User: The target is PTS EIIB type-2 domain-containing protein, from Gammaproteobacteria. Target sequence: MMKGLIVCRTGMGSSLMLKIKAQKIIDKHGWDIELEHDVLSGLATWQGIDFVLTMRDLTDEIEAAGFKAIGITDLMNSEEMETALISVIQGN
The binder is a 78-residue minibinder. Starting design: SEAEEIYKALEKRKDEIKEKFKNMSDEEIEEMIKDFVFIAAFVSKGEVTWDEVRNAAEPYEEPKKAFINFMIKLMEEQ

Predicted structure:
């Protein structure tokens, strides 16, 4: 079972949408992935996270904190997110 | 745009929203309305359903969960 952390800078709109779209892909593939969420300021407190799913503009900060980041550029593009999640599952 | 139309519709009901969420500041309510409009635009485009939004919001802390559910109710009344 993998753990993914959904990170947004503030608010909940993008984090909720990231969660919905990611969960649909996870369910479609039958992957054993658990999704949590937090704001960027809470990132450093997390342990046992296999990847962080976020909007592209946050990826550099997340990687600088020592986490593997998936940065989404277009929430309307489900193929982008699916490709990224497949890569994570394959160990990339 | 659809997001602007949704925002205007909800803005007309702002007193109703403020009455429901008295413990939230006007600034917090405005920010949460904008977040909700973002979500609602995806629903309007057929990318997600209101049921999917409700389900995804279920593990969120109050008042976020209650706010989302109330706002969905307002949208469904239109």
């Amino acid at each position: 079972m993998m753990k993914g952390l959904i990170v947004c800078r503030t608010g909940m709109g993008s984090s909720l949408m990231l969660k919905i779209k990611a969960q649909k892909i996870i369910d479609k593939h039958g992957w054993d992935i658990e999704l949590e969420h937090d704001v960027l300021s809470g990132l450093a407190t997390w342990q046992g996270i296999d990847f962080v799913l976020t909007m592209r503009d946050l990826t550099d900060e997340i990687e600088a904190a020592g986490f593997k980041a998936i940065g989404i550029t277009d929430l309307m593009n489900s193929e982008e997110m699916e490709t990224a999640l497949i890569s994570v599952i394959q160990g990339n | 745009s659809e997001a602007e139309e949704i925002y205007k519709a909800l803005e007309k009901r702002k007193d109703e929203i403020k009455e429901k969420f008295k413990n939230m500041s006007d600034e917090e309510i405005e920010e949460m309305i904008k977040d909700f409009v973002f979500i609602a635009a995806f629903v309007s485009k057929g990318e997600v359903t209101w049921d999917e939004v409700r389900n995804a919001a279920e593990p969120y802390e109050e008042p976020k969960k209650a706010f989302i559910n109330f706002m969905i109710k307002l949208m469904e009344e239109q």
Every structure here is a computed model, and each reported effect rests on how a structure prediction model scores the interface; nothing is measured. First round: D35N, I39K and E52A together. May I ask whether this variant is predicted to bind more or less avidly than the starting design?

Model: Far less avidly, by prediction, so the starting design stays the running best. In it, helix 2 of the binder places D35 against the target's G11, M12 and G13, with a hydrogen bond to the backbone of M12, and I39 against G13, L16 and M17. On helix 3, E52 forms a salt bridge with the target's K24. The variant's modelled placement is too uncertain to read new contacts. A likely reason is that the trio gives up two acids and puts a charge where a greasy side chain sat.

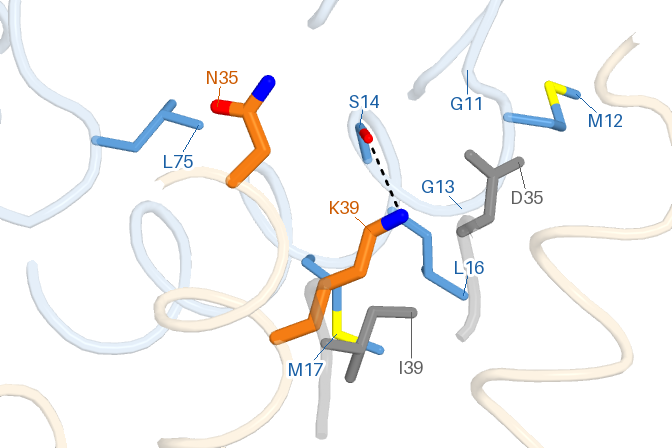
Binder substitutions D35N and I39K near target residues G11, M12, G13, L16 and M17, with the old side chains gray, the new ones orange and the target's residues blue. Each close-up shows one of several predicted models, with close polar atoms joined by dashes; the text goes by what most predictions agree on, which may be fewer bonds.

User: Any predicted binding benefit from M32F + F42G + V48I?

Model: None; it's a predicted liability, and the running best is unchanged. F42, on helix 2, lies against the target's M17, K21, L75 and M76, and G42 holds none of them. F32 still meets M12, and I48, in the loop after helix 2, still meets M17 and I20. Nearby, F38 loses G13 and E47 loses M76, while F67 picks up M12. The missing bulk at 42 probably matters, though the three substitutions come together.

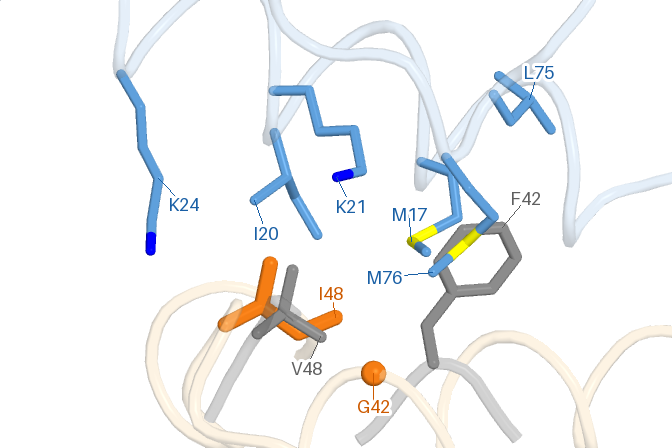
Binder substitutions F42G and V48I near target residues M17, I20, K21, L75 and M76.

User: Would the E47Q + P59S variant bind the target less well than the running best?

Model: No, it is predicted to bind better, and it becomes the running best. Loop residue E47 has a salt bridge with the target's K21; Q47 replaces it with a hydrogen bond, still touches M76, and keeps its own backbone's bond to K24. At the end of helix 3, P59 only grazes K19, whereas S59 hydrogen-bonds to K19 and H37. Y60 also adds a bond to the backbone of L16. Serine's polar side chain may help here, but neither substitution is tested alone.

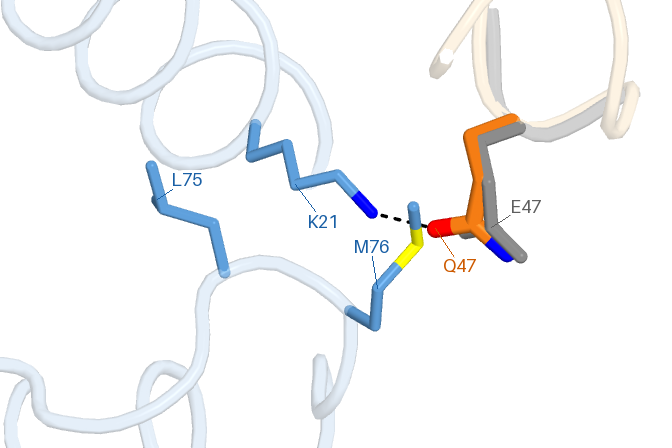
Binder substitution E47Q near target residues K21, L75 and M76.

User: Summarise the predicted binding consequence of M32Q + F38Y + I68T.

Model: Reduced binding, so the running best stands. I68, on helix 4, rests on the target's M12, and T68 has no lasting contact. On helix 2, Y38 keeps G13 and gains S14 but loses L75, while Q32 grazes M12 just as M32 does. D35 moves its hydrogen bond from the backbone of M12 to that of G13. Swapping greasy side chains for more polar ones is a plausible cause, with the shares unresolved.

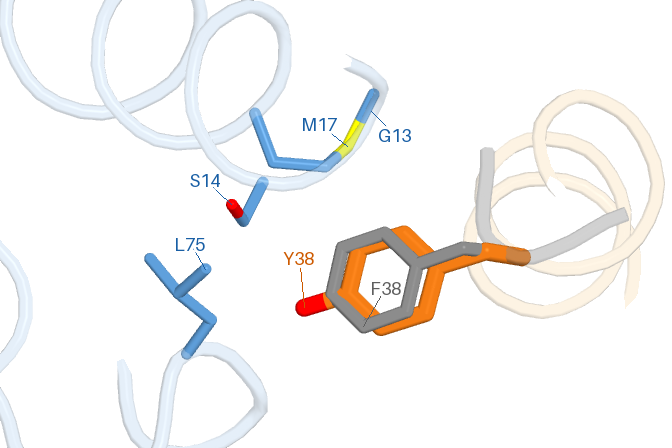
Binder substitution F38Y near target residues G13, S14, M17 and L75.

User: True or false: A56T + A57R + Y60P is predicted to strengthen binding to the target.

Model: False; predicted binding gets much weaker, and the running best stays. Y60, in the loop after helix 3, packs on the target's M12, L16 and H37 and hydrogen-bonds to S15 and the backbone of L16. P60 keeps none of this. The helix 3 changes look harmless by contacts: T56 holds L16 and I20 and adds K19, and R57's backbone bonds to K19. Losing tyrosine's ring and hydroxyl is the likeliest reason.

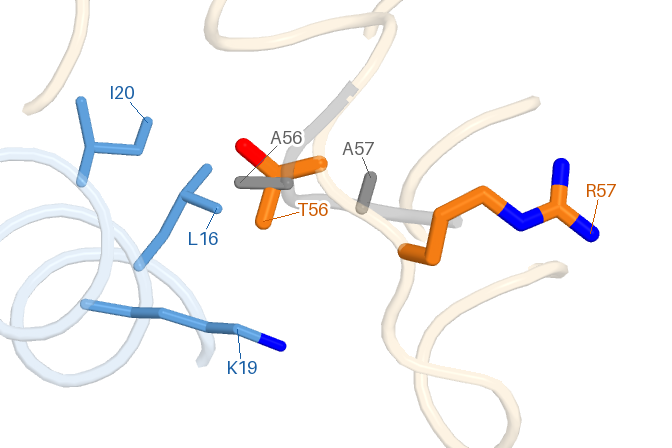
Binder substitutions A56T and A57R near target residues L16, K19 and I20.

User: May I ask whether the E19R + N55K variant is predicted to bind more or less avidly than the running best?

Model: About equally avidly, so the running best is kept. E19 on helix 1 and N55 on helix 3 have no lasting contact with the target, and neither do R19 and K55. Even a reversed charge at 19 seems to matter little, presumably because nothing on the target is near enough to feel it.

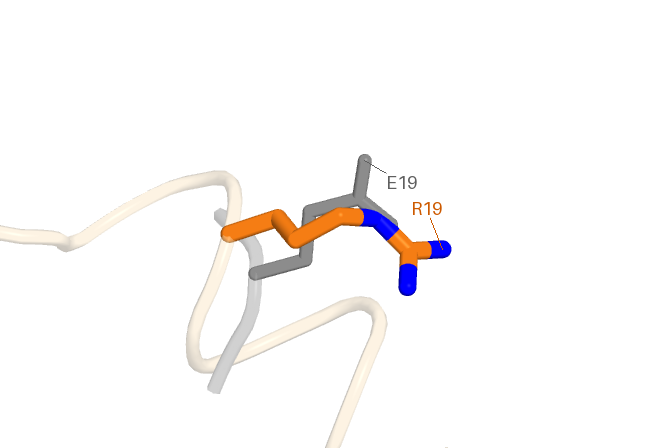
Binder substitution E19R, with no target residue close enough to be drawn.

User: Any predicted binding benefit from K12R + E31R?

Model: No benefit, no harm, and the running best remains. K12 is on helix 1 and E31 near the start of helix 2. Neither has a steady target contact before or after. K12R also preserves the positive charge, while E31R reverses one; the prediction registers no difference for the pair.

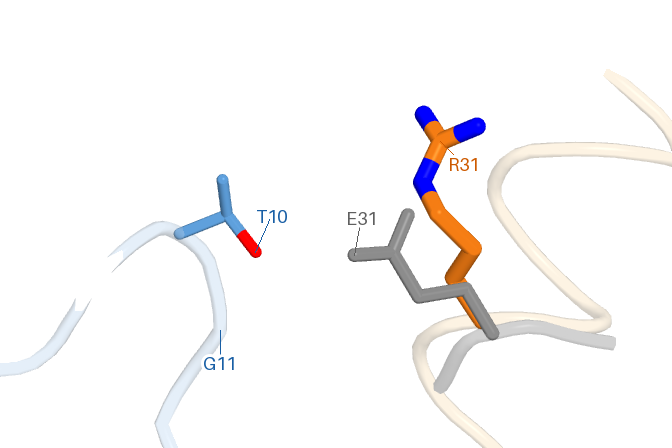
Binder substitution E31R near target residues T10 and G11.

User: Would the E31N + F38Q + I39L + Y60N variant bind the target less well than the running best?

Model: Yes, far less well by prediction, so it is not carried forward. The running best has F38 on the target's G13 and L75, I39 on G13, L16 and M17, and Y60 on M12, L16 and H37 with its hydrogen bonds. The variant has no dependable modelled placement, so its own contacts can't be compared. Losing two aromatic rings at once may well be the reason; E31 had no contact to lose.

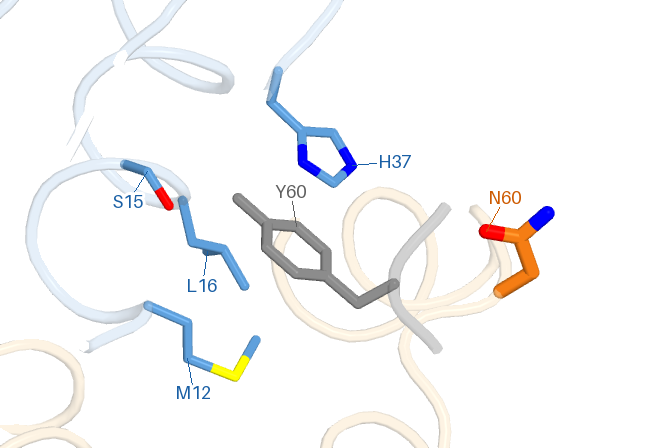
Binder substitution Y60N, laid onto the earlier design's pose, near target residues M12, S15, L16 and H37.

User: Summarise the predicted binding consequence of E31D + F38L + I68M.

Model: Reduced binding, and the running best holds. L38 still meets the target's G13 but loses L75. M68 stays on M12 as I68 did, and position 31 remains without contact. Leucine is smaller than phenylalanine and has no ring, which may explain the lost reach, though F38L isn't tested alone.

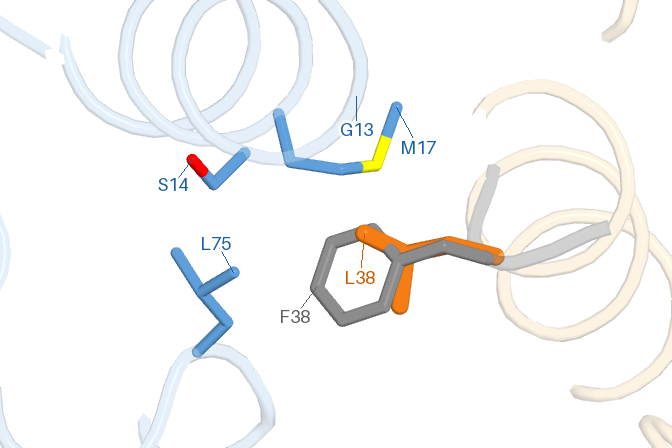
Binder substitution F38L near target residues G13, S14, M17 and L75.

User: True or false: M32F + K45Q + V48S is predicted to strengthen binding to the target.

Model: False; predicted binding gets much weaker, and the running best stays. V48 packs on the target's M17 and I20, and S48 only grazes them. F32 sits more firmly on M12 than M32 did, and Q45, on helix 2, keeps K45's contact with M76. D35 loses G13. Serine is small and polar, a probable poor match for that greasy pair.

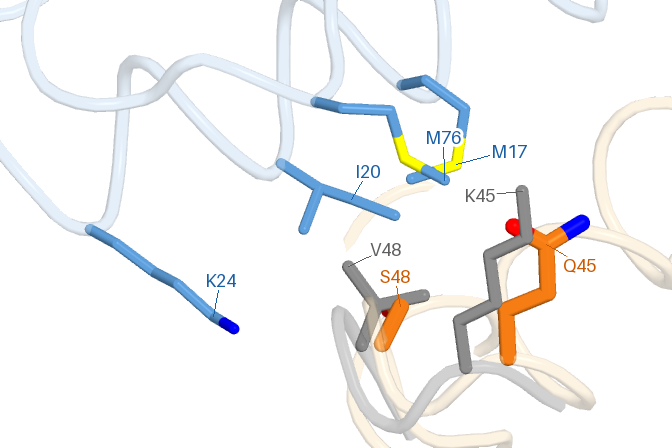
Binder substitutions K45Q and V48S near target residues M17, I20 and M76.

User: May I ask whether the D15P + E31R + M71G variant is predicted to bind more or less avidly than the running best?

Model: More avidly, so it becomes the running best. The contacts don't explain why. Position 15 on helix 1 and position 71 on helix 4 touch nothing on the target before or after. R31 just grazes T10 and G11, and S59 actually loses its bonds to H37. E31R made no difference alongside K12R, so the credit can't be assigned.

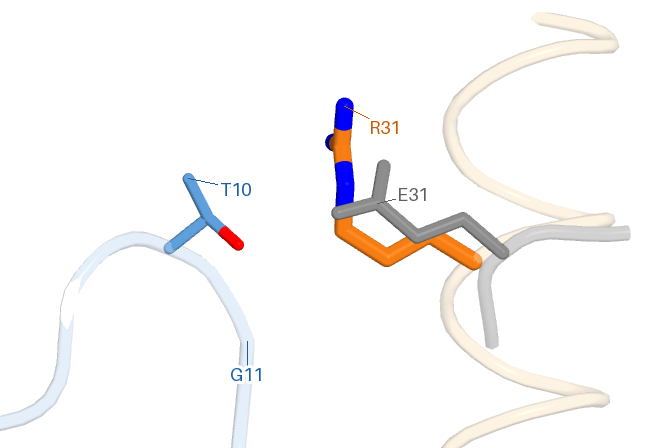
Binder substitution E31R near target residues T10 and G11.

User: Any predicted binding benefit from V48M + E52Q + A56N?

Model: None; it's a large predicted liability, and the running best is unchanged. Q52 gives up E52's salt bridge with the target's K24. N56 bonds to K19 and keeps I20 but loses L16, while M48 still covers M17 and I20. S59 regains H37, yet D35 loses G11, and F38 and I39 lose G13. The lost negative charge at 52 is a reasonable suspect, not an isolated one.

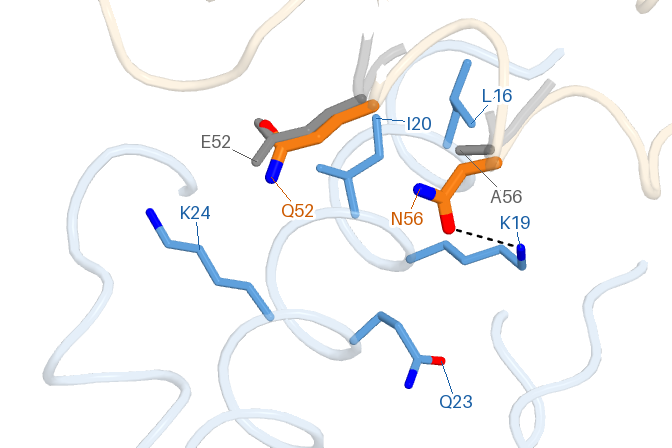
Binder substitutions E52Q and A56N near target residues L16, K19, I20 and K24.

User: Would the M32H + D35Q + F38M variant bind the target less well than the running best?

Model: Yes, far less well by prediction, so the running best stays. Q35 bonds to the target's T10 and still touches M12, but loses G11, G13 and the bond to M12's backbone. M38 keeps only G13, where F38 also reached S14, M17 and L75. H32 stays on M12. Glutamine is longer than aspartate and uncharged, which may be why it can't take over D35's role.

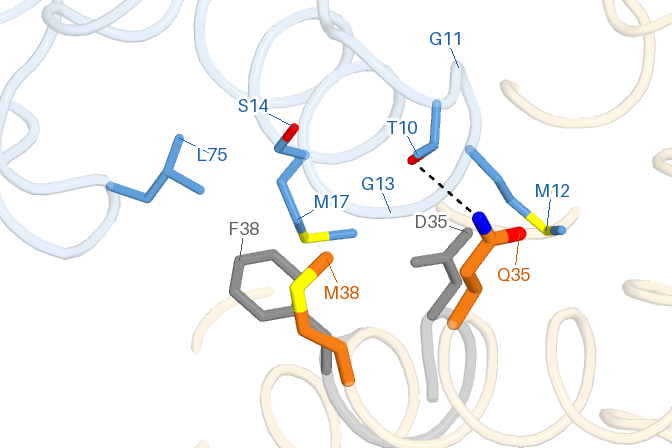
Binder substitutions D35Q and F38M near target residues T10, G11, M12, G13, M17 and L75.

User: Summarise the predicted binding consequence of D35W + F42Y + V48T + E52S.

Model: Strongly reduced binding, with the running best kept. W35 holds M12 and bonds to the backbone of G13, but loses G11. Y42 loses K21, T48 loses I20, and S52 loses the salt bridge with K24. F38 and I39 also let go of G13. Serine has no charge to offer K24, probably one cost among several.

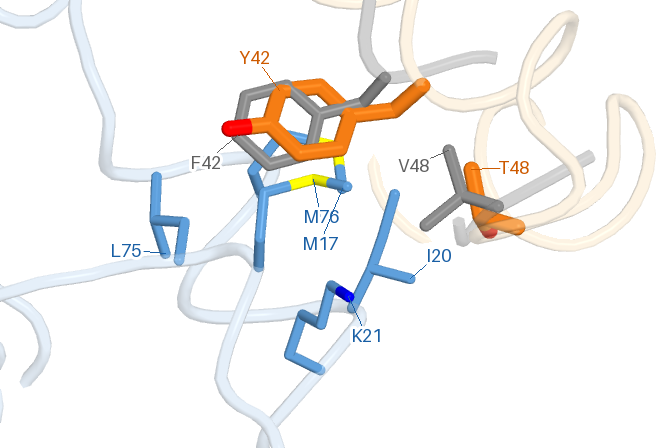
Binder substitutions F42Y and V48T near target residues M17, I20, K21, L75 and M76.

User: True or false: I39L + F42L + E52Q + K64Y is predicted to strengthen binding to the target.

Model: False; predicted binding gets much weaker, and the running best stands. L39 loses the target's G13, L42 keeps only M76, and Q52 again lacks the salt bridge with K24. Y64, on helix 4, stays on M12 as K64 did, and I68 gains L16. D35 loses G11 and its bond to M12's backbone. Leucine's smaller size at 42 may account for part of this.

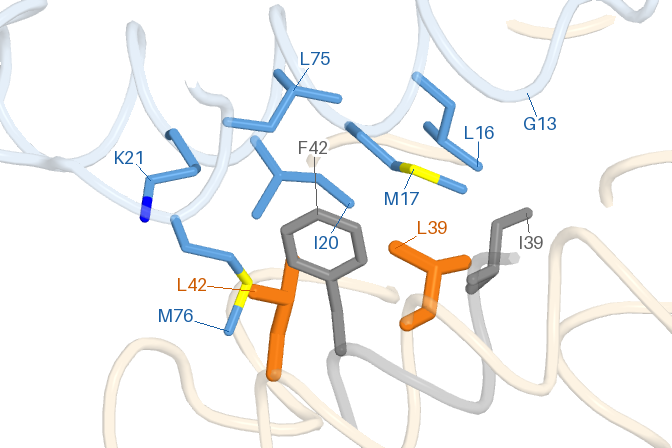
Binder substitutions I39L and F42L near target residues G13, L16, M17, K21, L75 and M76.

User: May I ask whether the R31P + I39L variant is predicted to bind more or less avidly than the running best?

Model: Far less avidly, so the running best is retained. P31 loses R31's faint touch on T10 and G11, and L39 keeps L16 and M17 but not G13. Elsewhere F42 loses K21, A56 loses L16 and Y60 loses M12, against one new contact from I68 to L16. Leucine is as greasy as isoleucine, so side-chain shape may count at 39, but R31P could equally be to blame.

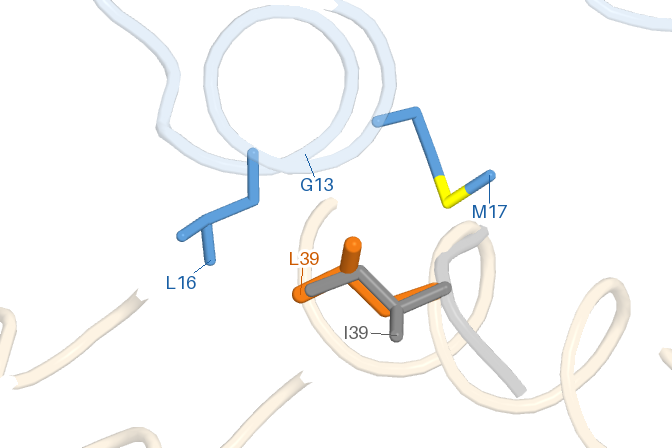
Binder substitution I39L near target residues G13, L16 and M17.

User: Any predicted binding benefit from E11L + M24V + E52D + A56V?

Model: Yes, a predicted benefit, and this variant becomes the running best. D52 keeps the salt bridge with the target's K24 and also packs on I20. V56 trades L16 for K19 while holding I20, and Y60 adds a bond to the backbone of S15. L11 on helix 1 and V24 in a loop touch nothing. Keeping the acid at 52 probably helps, though the four aren't separated.

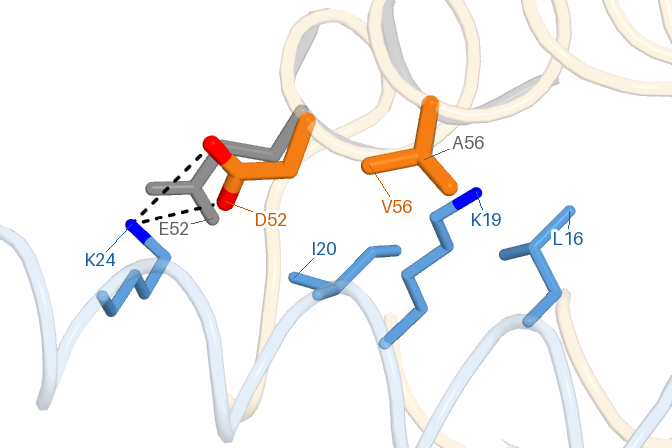
Binder substitutions E52D and A56V near target residues L16, K19, I20 and K24.

User: Which design ends up best overall?

Model: That last variant, predicted to bind far better than the starting design. It carries E11L, D15P, M24V, E31R, E47Q, E52D, A56V, P59S and M71G. Final sequence: SEAEEIYKALLKRKPEIKEKFKNVSDEEIERMIKDFVFIAAFVSKGQVTWDDVRNVAESYEEPKKAFINFGIKLMEEQ

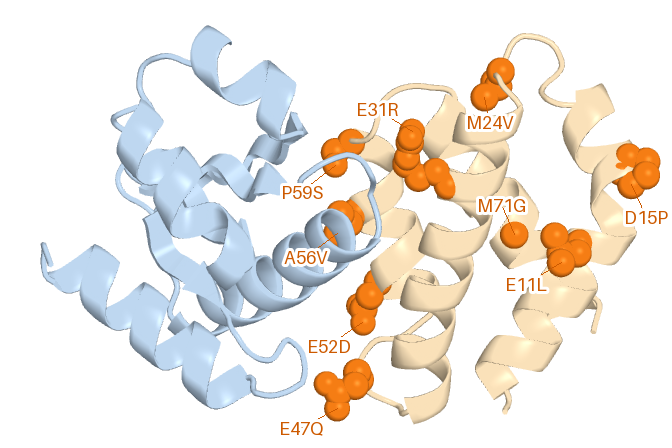
The whole final complex, with the target pale blue, the binder pale orange and the side chains that differ from the start as orange spheres.

User: So what does this target want from a binder?

Model: The predictions favor a greasy helix 2 against the target's G13, L16, M17, L75 and M76. Keep phenylalanine at 38 and 42 and isoleucine at 39: every replacement tried there falls in a weaker round, though always in company. D35 belongs beside G11 to G13, where asparagine, glutamine and tryptophan all come with large losses.

Next to helix 2, V48 suits M17 and I20; avoid small polar serine. At 52, keep an acid for K24: alanine, glutamine and serine appear only in much weaker rounds, while aspartate appears in a stronger one. At 56, valine is favored over threonine or asparagine, with the same caution about shared rounds. Keep tyrosine at 60 for its ring and its hydrogen bonds, and a greasy residue at 68 for M12. Q47 and S59 are favored as a pair.

Positions without target contact, such as 12, 19 and 55, tolerate change in the predictions. Contact isn't everything, though: the gain with D15P, E31R and M71G remains unexplained.